# Side-chain requirements of a minibinder against MbtK

The target is MbtK, a lysine N-acyltransferase from Actinomycetes. Its binding site for this design spans helices, strands and loops, and mixes aromatic and aliphatic side chains with many acidic ones.

Target sequence: MSIPATPSMTTVDDEITLTPVDPVRDVALIHSWVTQERAEFWGMREKSAEEVGEIYSYIDEQEHLAAYLASWQGTPWALFQTYDPFVDEIGQFYDRRPGDVGVHLLLAPGPRPAGLTAALLDFLPRWMFTDPRHQRVVLEPDVRNAKSIAVLGRIGADQAHVAQLPDKTAQFAFLTREAWATTP

Starting sequence of the 70-residue helical minibinder: GILEDLLRKYGGDRDQAEEAIKRQQKSAYRKMMAALEAGDDAAYQRYFRQFERLVKALVRANPEFRRVFR

Predicted starting complex, target first:
Amino acid sequence: MSIPATPSMTTVDDEITLTPVDPVRDVALIHSWVTQERAEFWGMREKSAEEVGEIYSYIDEQEHLAAYLASWQGTPWALFQTYDPFVDEIGQFYDRRPGDVGVHLLLAPGPRPAGLTAALLDFLPRWMFTDPRHQRVVLEPDVRNAKSIAVLGRIGADQAHVAQLPDKTAQFAFLTREAWATTP
Amino acid sequence: GILEDLLRKYGGDRDQAEEAIKRQQKSAYRKMMAALEAGDDAAYQRYFRQFERLVKALVRANPEFRRVFR
């Protein structure tokens, strides 16, 4: 009777998908998201579509960066990005560990289907930890970003120190593979 | 600096200078990760500083990149 765990894991993976951003196909959508007031902390409000396309083309070309659209039932609802703290400026402001991966998340403008945000916040850490190289997720939202700060509590990230970066005051927080596995 | 040297090499062609910076970034990143895996902290620090200089050069050539992850 040791079989049920495998079928349960398979069932959970069927609703949300991640697709790598295509800088040409996706630029209009991403531009429409990042230029809204609600996305002020994403730092691209004043960018033209051409400038946004250049940024995501650069990201697509780099081995230490990645960007994804998270979709539910074929519709994109979040922009999810990863970076390597060992080459990112952020990594100078905390004690890095092997297996650290930094992340940023931008949700689509509302209204979103009921329960979708909760499903994304369950899916994304689980997806990150399917890669055995990832041992600890690093988050560092601006202390003024109340919505992102609230997400830290919702995913059970350990809130650590605050650091003054050149462009923001960041609340560092960490979610280890071990903590995620033991906190359903 | 790095941008000016590359512009001189490519006769003022900014697109070629930017592509050269991106190629040098990829090389520095791969060397940096190899040094990290080998436990060679001195090499890691050298390639990290090189990578940072290349990021700054890219942003000087194309300011749109200064907000890549903020």
């Amino acid at each position: 009777m040791s079989i049920p765990a495998t079928p349960s894991m398979t069932t959970v993976d069927d609703e949300i998908t991640l697709t790598p951003v295509d800088p040409v196909r996706d630029v209009a959508l991403i531009h429409s998201w990042v230029t809204q007031e609600r996305a002020e902390f994403w730092g691209m409000r004043e960018k033209s579509a051409e400038e946004v396309g250049e940024i995501y083309s650069y990201i697509d070309e780099q081995e230490h960066l990645a960007a994804y659209l998270a979709s539910w039932q074929g519709t994109p609802w979040a922009l999810f990005q990863t970076y390597d703290p060992f080459v990112d400026e952020i990594g100078q402001f905390y004690d890095r560990r092997p297996g650290d991966v930094g992340v940023h998340l931008l949700l689509a403008p509302g209204p979103r289907p009921a329960g979708l945000t909760a499903a994304l916040l369950d899916f994304l850490p689980r997806w990150m930890f399917t890669d055995p190289r990832h041992q600890r997720v690093v988050l560092e939202p601006d202390v003024r970003n109340a919505k992102s700060i609230a997400v830290l509590g919702r995913i059970g990230a350990d809130q650590a120190h605050v650091a003054q970066l050149p462009d923001k005051t960041a609340q560092f927080a960490f979610l280890t593979r071990e903590a995620w596995a033991t906190t359903p | 600096g790095i941008l000016e040297d590359l512009l001189r090499k490519y006769g003022g062609d900014r697109d070629q200078a930017e592509e050269a910076i991106k190629r040098q970034q990829k090389s520095a990143y791969r060397k940096m990760m190899a040094a990290l895996e080998a436990g060679d902290d001195a090499a890691y620090q050298r390639y990290f500083r090189q990578f940072e200089r290349l990021v700054k050069a890219l942003v000087r050539a194309n300011p749109e990149f200064r907000r890549v992850f903020r």

At the outset, binder Lys22, Gln25, Leu58, Phe65 and Val68 gather around target Tyr58, while binder Tyr29, Met32, Leu36, Tyr44, Phe48 and Phe51 cover the target loop bearing Phe86 and Val87. Each mutant is compared with its parent, the best design up to that point. All structures and binding effects described here are inferred by computation, not observed in experiments.

## 1. Q25W and F69I

The predicted interaction of the Q25W/F69I mutant is far weaker than the parent's. In the parent, Gln25 of helix 2 hydrogen-bonds to target Tyr58 and rests against it, while loop residue Phe69 only grazes target Asp88. The mutant cannot be placed reliably, so no contacts explain the loss. Tryptophan may crowd target Tyr58, but neither replacement is tested alone. The parent stays.

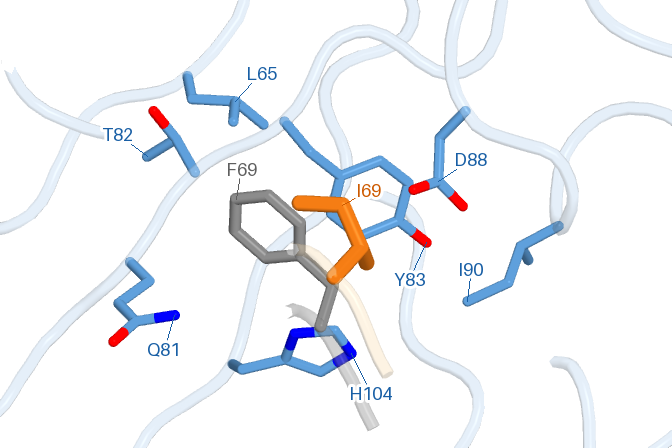
The F69I replacement, with the old side chain gray, the new one orange, and target residues including Leu65, Asp88, Ile90 and His104 blue. Here and below, any dashes link polar atoms that lie close in one sampled model; the text counts only contacts that most of the models share.

## 2. E64I

The modeled complex suggests that E64I greatly tightens binding. Glu64, in binder helix 4, holds a negative charge close to target Glu51 and Glu54. Isoleucine lies against both and also reaches target Ile55. Relief of repulsion and added nonpolar contact plausibly outweigh losses elsewhere, including the hydrogen bond from binder Tyr29 to target Asp84. This mutant becomes the parent.

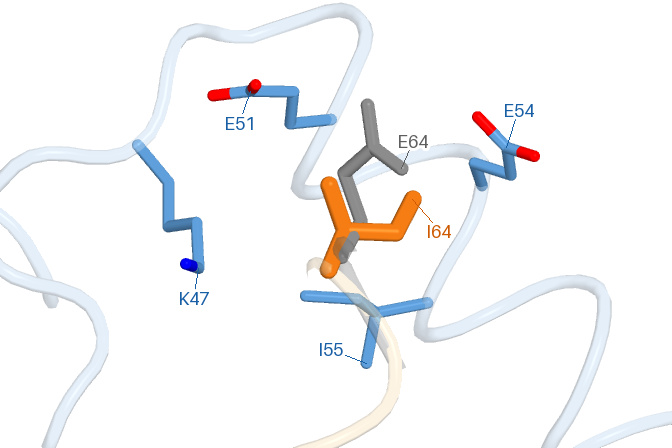
E64I with target Lys47, Glu51, Glu54 and Ile55.

## 3. R67A and V68A

According to the model, R67A with V68A likely enhances binding. In helix 4, Arg67 hydrogen-bonds to the backbone of target Trp42 and lies along Trp42, Gly43 and Met44, whereas alanine touches only Met44. Binder position 68 keeps target Tyr58 and exchanges Ile55 for Ile59. Binder Arg66 also gains a salt bridge to target Asp167. Smaller side chains may let the helix settle better, though their separate contributions are unknown. Both are carried forward.

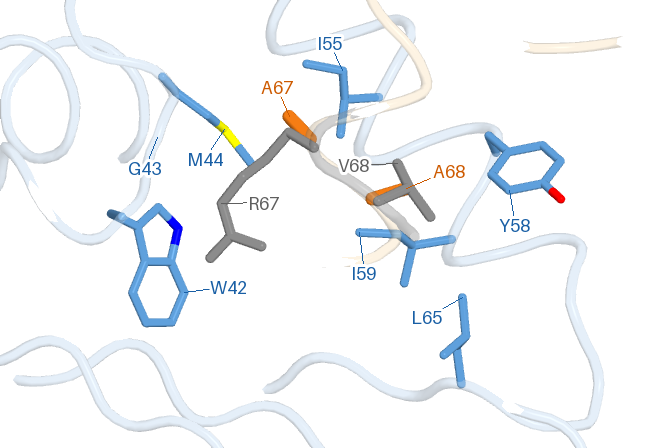
R67A and V68A with target residues including Trp42, Met44, Ile55, Tyr58 and Ile59.

## 4. F48Y and R70L

The F48Y/R70L mutant is predicted to keep roughly the strength of the parent. In helix 3, Tyr48 retains phenylalanine's contacts with target Val87 and Gln92, adding contact with Phe86 and a hydrogen bond to Gln92. At the binder's end, Leu70 gives up arginine's hydrogen bond to the target Trp42 backbone and meets target Ile90 and His104 instead. The effects may cancel, or both may be small. Neither replacement is kept.

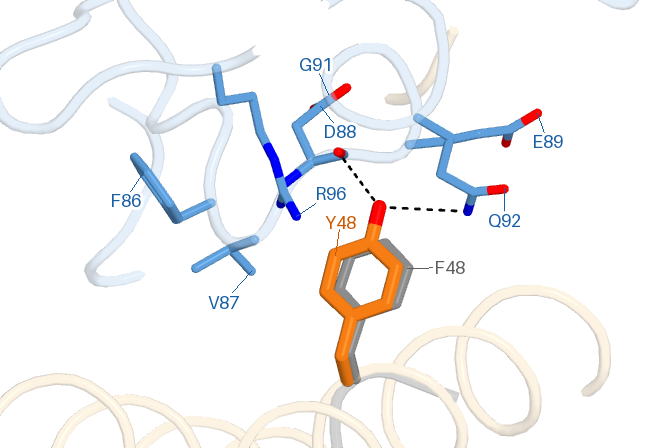
F48Y with target residues including Phe86, Val87 and Gln92.

## 5. Q25M and I64H

Modeling suggests that Q25M with I64H greatly loosens binding. Binder Met25 touches target Tyr58 but loses glutamine's hydrogen bond to it. Binder Ile64 lies against target Lys47, Glu51, Glu54 and Ile55; histidine hydrogen-bonds to Lys47 and Glu51 but leaves Glu54. The new bonds apparently fail to repay what is lost at one or both positions, and the parent stands.

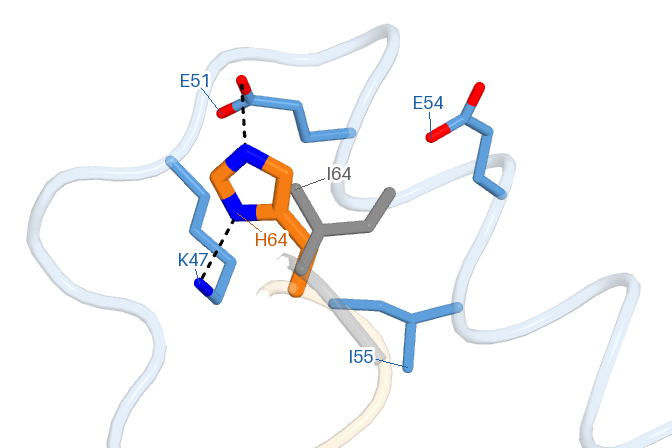
I64H with target Lys47, Glu51, Glu54 and Ile55.

## 6. Y29F and I64E

From what the model says, Y29F with I64E likely diminishes binding. The binder adopts a different pose, in which Phe29 of helix 2 meets target Leu152 and Gln159, whereas tyrosine met Glu63 and Val87. Binder Glu64 finds no stable partner in place of isoleucine's contacts. Restoring an acid that faces acidic neighbors may disfavor the original pose, but the missing hydroxyl could also matter. Both replacements are dropped.

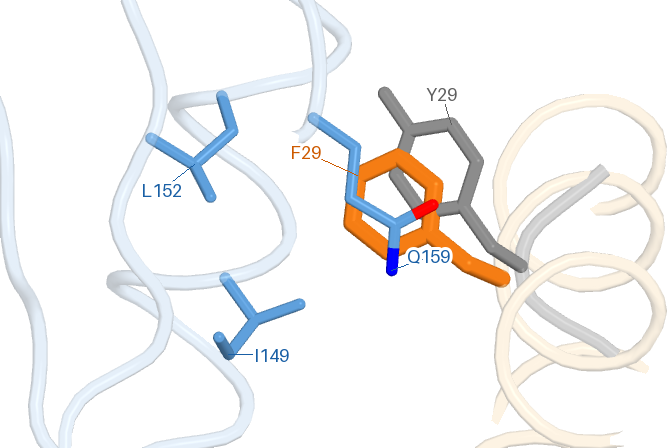
Y29F, with the old binder laid onto the new pose, beside target Ile149, Leu152 and Gln159.

## 7. L58Y

The computed interaction of the L58Y mutant loses much of the parent's strength. Binder Leu58, in helix 3, rests on target Tyr58. With tyrosine there, no dependable arrangement of the complex emerges. A larger, rigid ring may not fit this closely surrounded spot, although no new contacts are available to confirm it. Leucine remains.

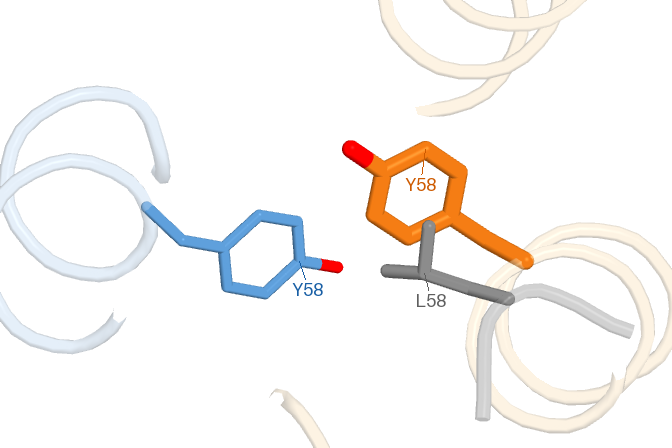
The binder's L58Y replacement beside target Tyr58.

## 8. R66N

The modeled complex suggests that R66N loosens binding. Arg66, in helix 4, forms salt bridges with target Glu89 and Asp167, while the shorter, neutral asparagine only brushes Asp167. The loss probably reflects the value of a long, positive side chain between these acids. The parent is retained.

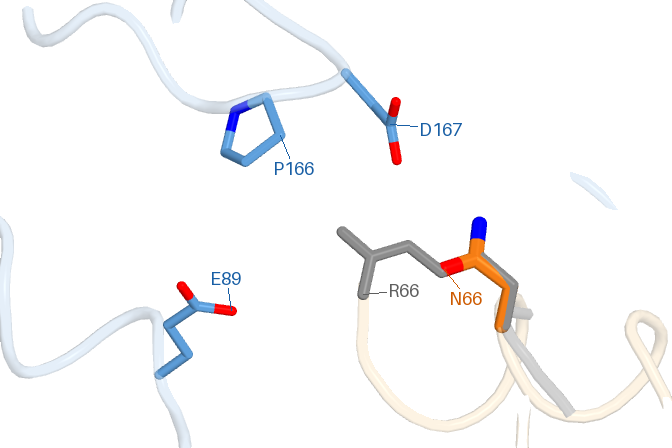
R66N with target Glu89, Pro166 and Asp167.

## 9. F69V

By the model's account, F69V likely diminishes binding. In the current parent, Phe69 of the terminal loop lies against target Tyr58. Valine loses that contact and scarcely reaches target Asp88, suggesting that a short, branched side chain cannot substitute for the ring. It is not kept.

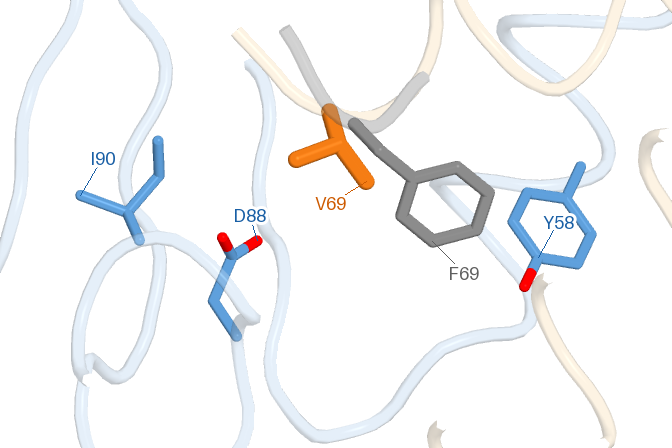
F69V with target Tyr58, Asp88 and Ile90.

## 10. Q45V and N62S

The Q45V/N62S mutant is predicted to interact far more weakly than the parent. Gln45 in helix 3 and Asn62 in a binder loop make only glancing contact with target Arg96 and Glu54, respectively, and neither replacement has a lasting partner. Binder Ile64 loses target Ile55, while binder Arg70 gains target Ile90. These modest changes do not explain so large a loss; an effect on the binder's own conformation is possible. The parent stays.

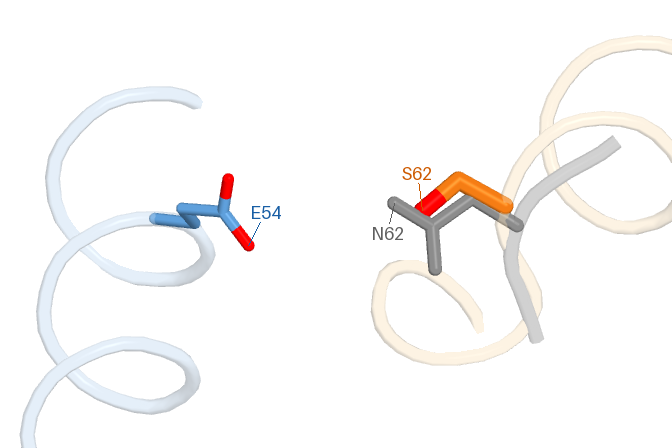
N62S with target Glu54.

## 11. F69Y

The modeled complex indicates that F69Y tightens binding. Binder Tyr69 preserves the ring contact with target Tyr58, adds one with target Leu65, and hydrogen-bonds to target Tyr58 and His64. Taken with the valine mutant, this suggests that the position benefits from aromatic reach and further from a polar tip. Tyr69 enters the parent.

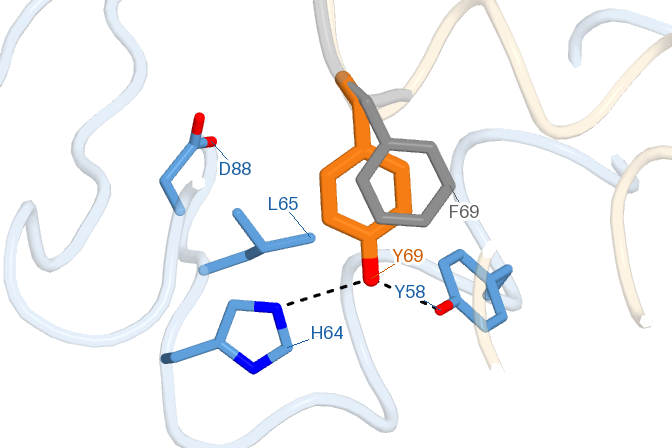
F69Y with target Tyr58, His64, Leu65 and Asp88.

## 12. Y44R and F51N

According to the model, Y44R with F51N likely diminishes binding severely. In helix 3, Tyr44 hydrogen-bonds to target Arg96 and the Phe86 backbone. Arginine still touches Phe86 but loses both bonds and brings positive charge near Arg96. Binder Asn51 keeps target Val87 but loses phenylalanine's contact with target His64, and binder Met32 and Met33 leave Val87. Repulsion and poorer nonpolar coverage could both contribute. Neither replacement is kept.

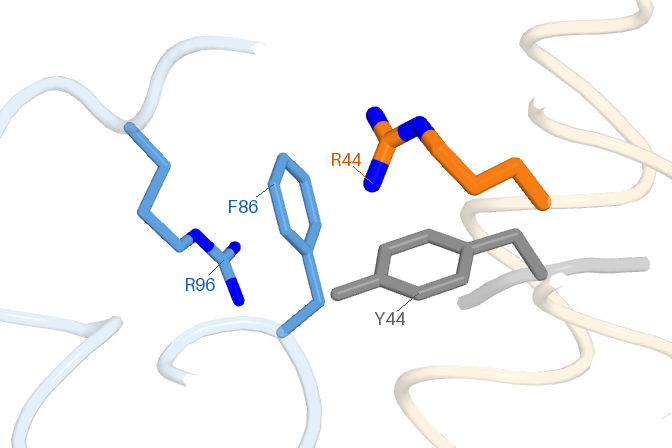
Y44R with target Phe86 and Arg96.

## 13. F48T and I64W

The predicted interaction of the F48T/I64W mutant falls far below the parent's. Binder Phe48 covers target Phe86, Val87 and Gln92, whereas threonine hardly reaches Phe86. Binder Trp64 hydrogen-bonds to target Glu51 but lacks isoleucine's contacts with Lys47 and Ile55. Binder Leu36 and Tyr44 also lose interactions with target Phe86. Too little bulk at one position, too much at the other, or both may be responsible. The parent is unchanged.

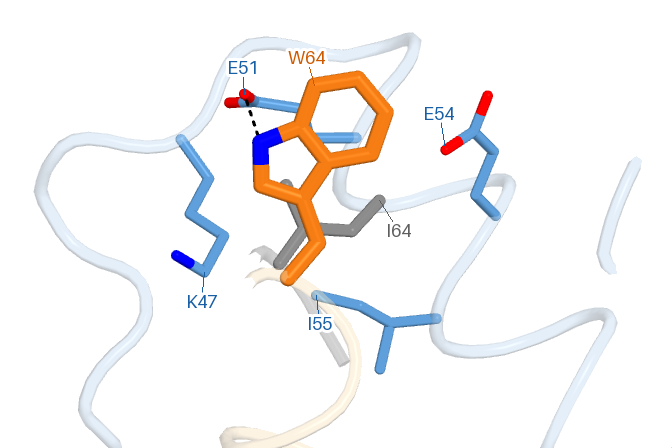
I64W with target Lys47, Glu51, Glu54 and Ile55.

## 14. E52Q and L58I

Modeling suggests that E52Q with L58I tightens binding. In helix 3, Glu52 sits near the like charge of target Glu89. Neutral glutamine rests against Glu89 and hydrogen-bonds to the target Val87 backbone, while binder Ile58 keeps leucine's contact with target Tyr58. Binder Gln25 gains a hydrogen bond to target Gln62, although binder Arg30 and Tyr69 lose their links to target Glu63 and His64, respectively. Reduced repulsion is a plausible cause, but the two replacements are not separated. Both are carried forward.

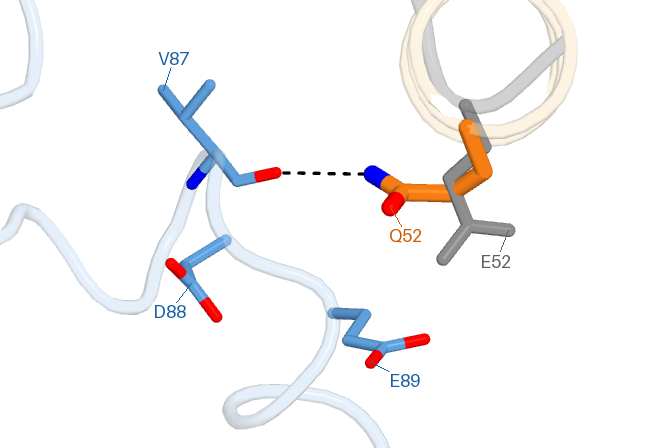
E52Q with target Val87, Asp88 and Glu89.

## 15. R66N

From what the model says, R66N likely diminishes binding in this parent too. Asparagine now hydrogen-bonds to target Asp167, but arginine's salt bridges to Glu89 and Asp167 are gone, and binder Arg70 leaves target Trp42 and His104. A neutral hydrogen bond appears to be an inadequate substitute for charge pairing here. Arg66 stays.

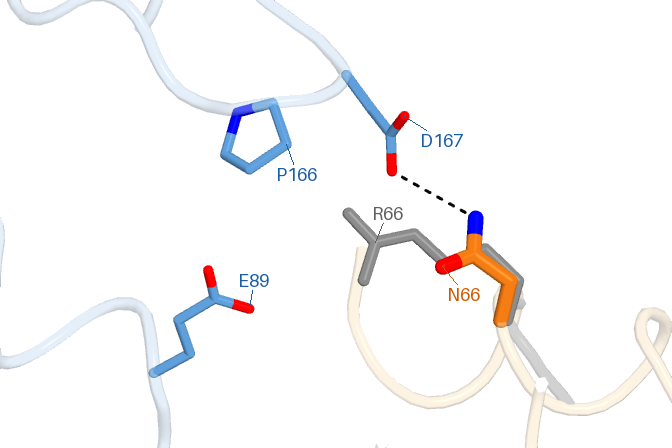
R66N beside target Glu89, Pro166 and Asp167.

## 16. Q52R and A68S

The Q52R/A68S mutant is expected to bind far more weakly than the parent. Binder Arg52 keeps glutamine's contacts and adds a salt bridge to target Glu89. Binder Ser68 trades alanine's contacts with target Tyr58 and Ile59 for a hydrogen bond to the target Gly43 backbone. Helix 4 loses other contacts too, including the bridge from Arg66 to target Asp167. Serine may displace the helix, or the new arginine may compete with binder Arg66. Neither is kept.

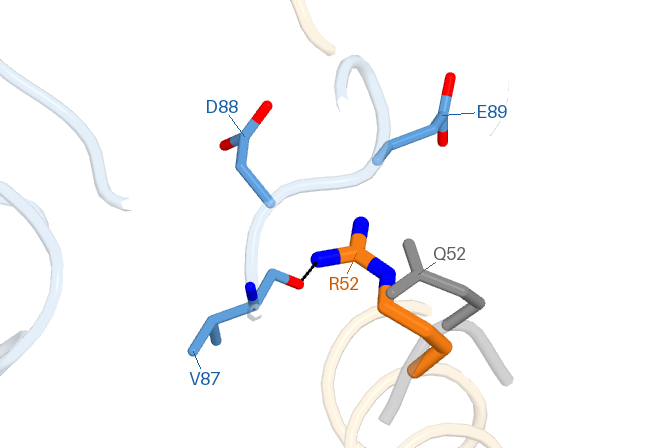
Q52R with target Val87, Asp88 and Glu89.

## The resulting design and the target's preferences

The best design carries E52Q, L58I, E64I, R67A, V68A and F69Y. It is predicted to bind far better than the starting design, and its interface is modeled with confidence.

Final sequence: GILEDLLRKYGGDRDQAEEAIKRQQKSAYRKMMAALEAGDDAAYQRYFRQFQRLVKAIVRANPIFRAAYR

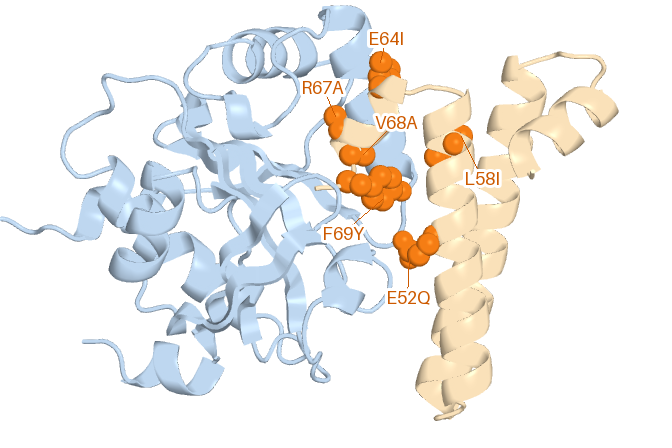
The whole final complex, with the target pale blue, the binder pale orange, and side chains that differ from the start as orange spheres.

The predictions favor a binder that covers two largely nonpolar patches. Around target Tyr58, binder Lys22, Gln25, Ile58, Phe65, Ala68 and Tyr69 supply close packing and hydrogen bonds. Here the binder fares best with an aliphatic residue at 58, alanines at 67 and 68 as a pair, and an aromatic ring, preferably tyrosine, at 69. Over target Phe86 and Val87, the favored designs retain binder Tyr29, Tyr44, Phe48 and Phe51, although these are varied only in double mutants.

Near the target's acids, the predictions favor isoleucine at binder position 64, arginine at 66 and, alongside Ile58, neutral glutamine at 52. They disfavor facing like charges, tyrosine at binder position 58, and small residues in place of interface rings. They also caution against trading packing or salt bridges for a new hydrogen bond, and against assuming that peripheral binder residues such as Gln45 and Asn62 can be replaced freely.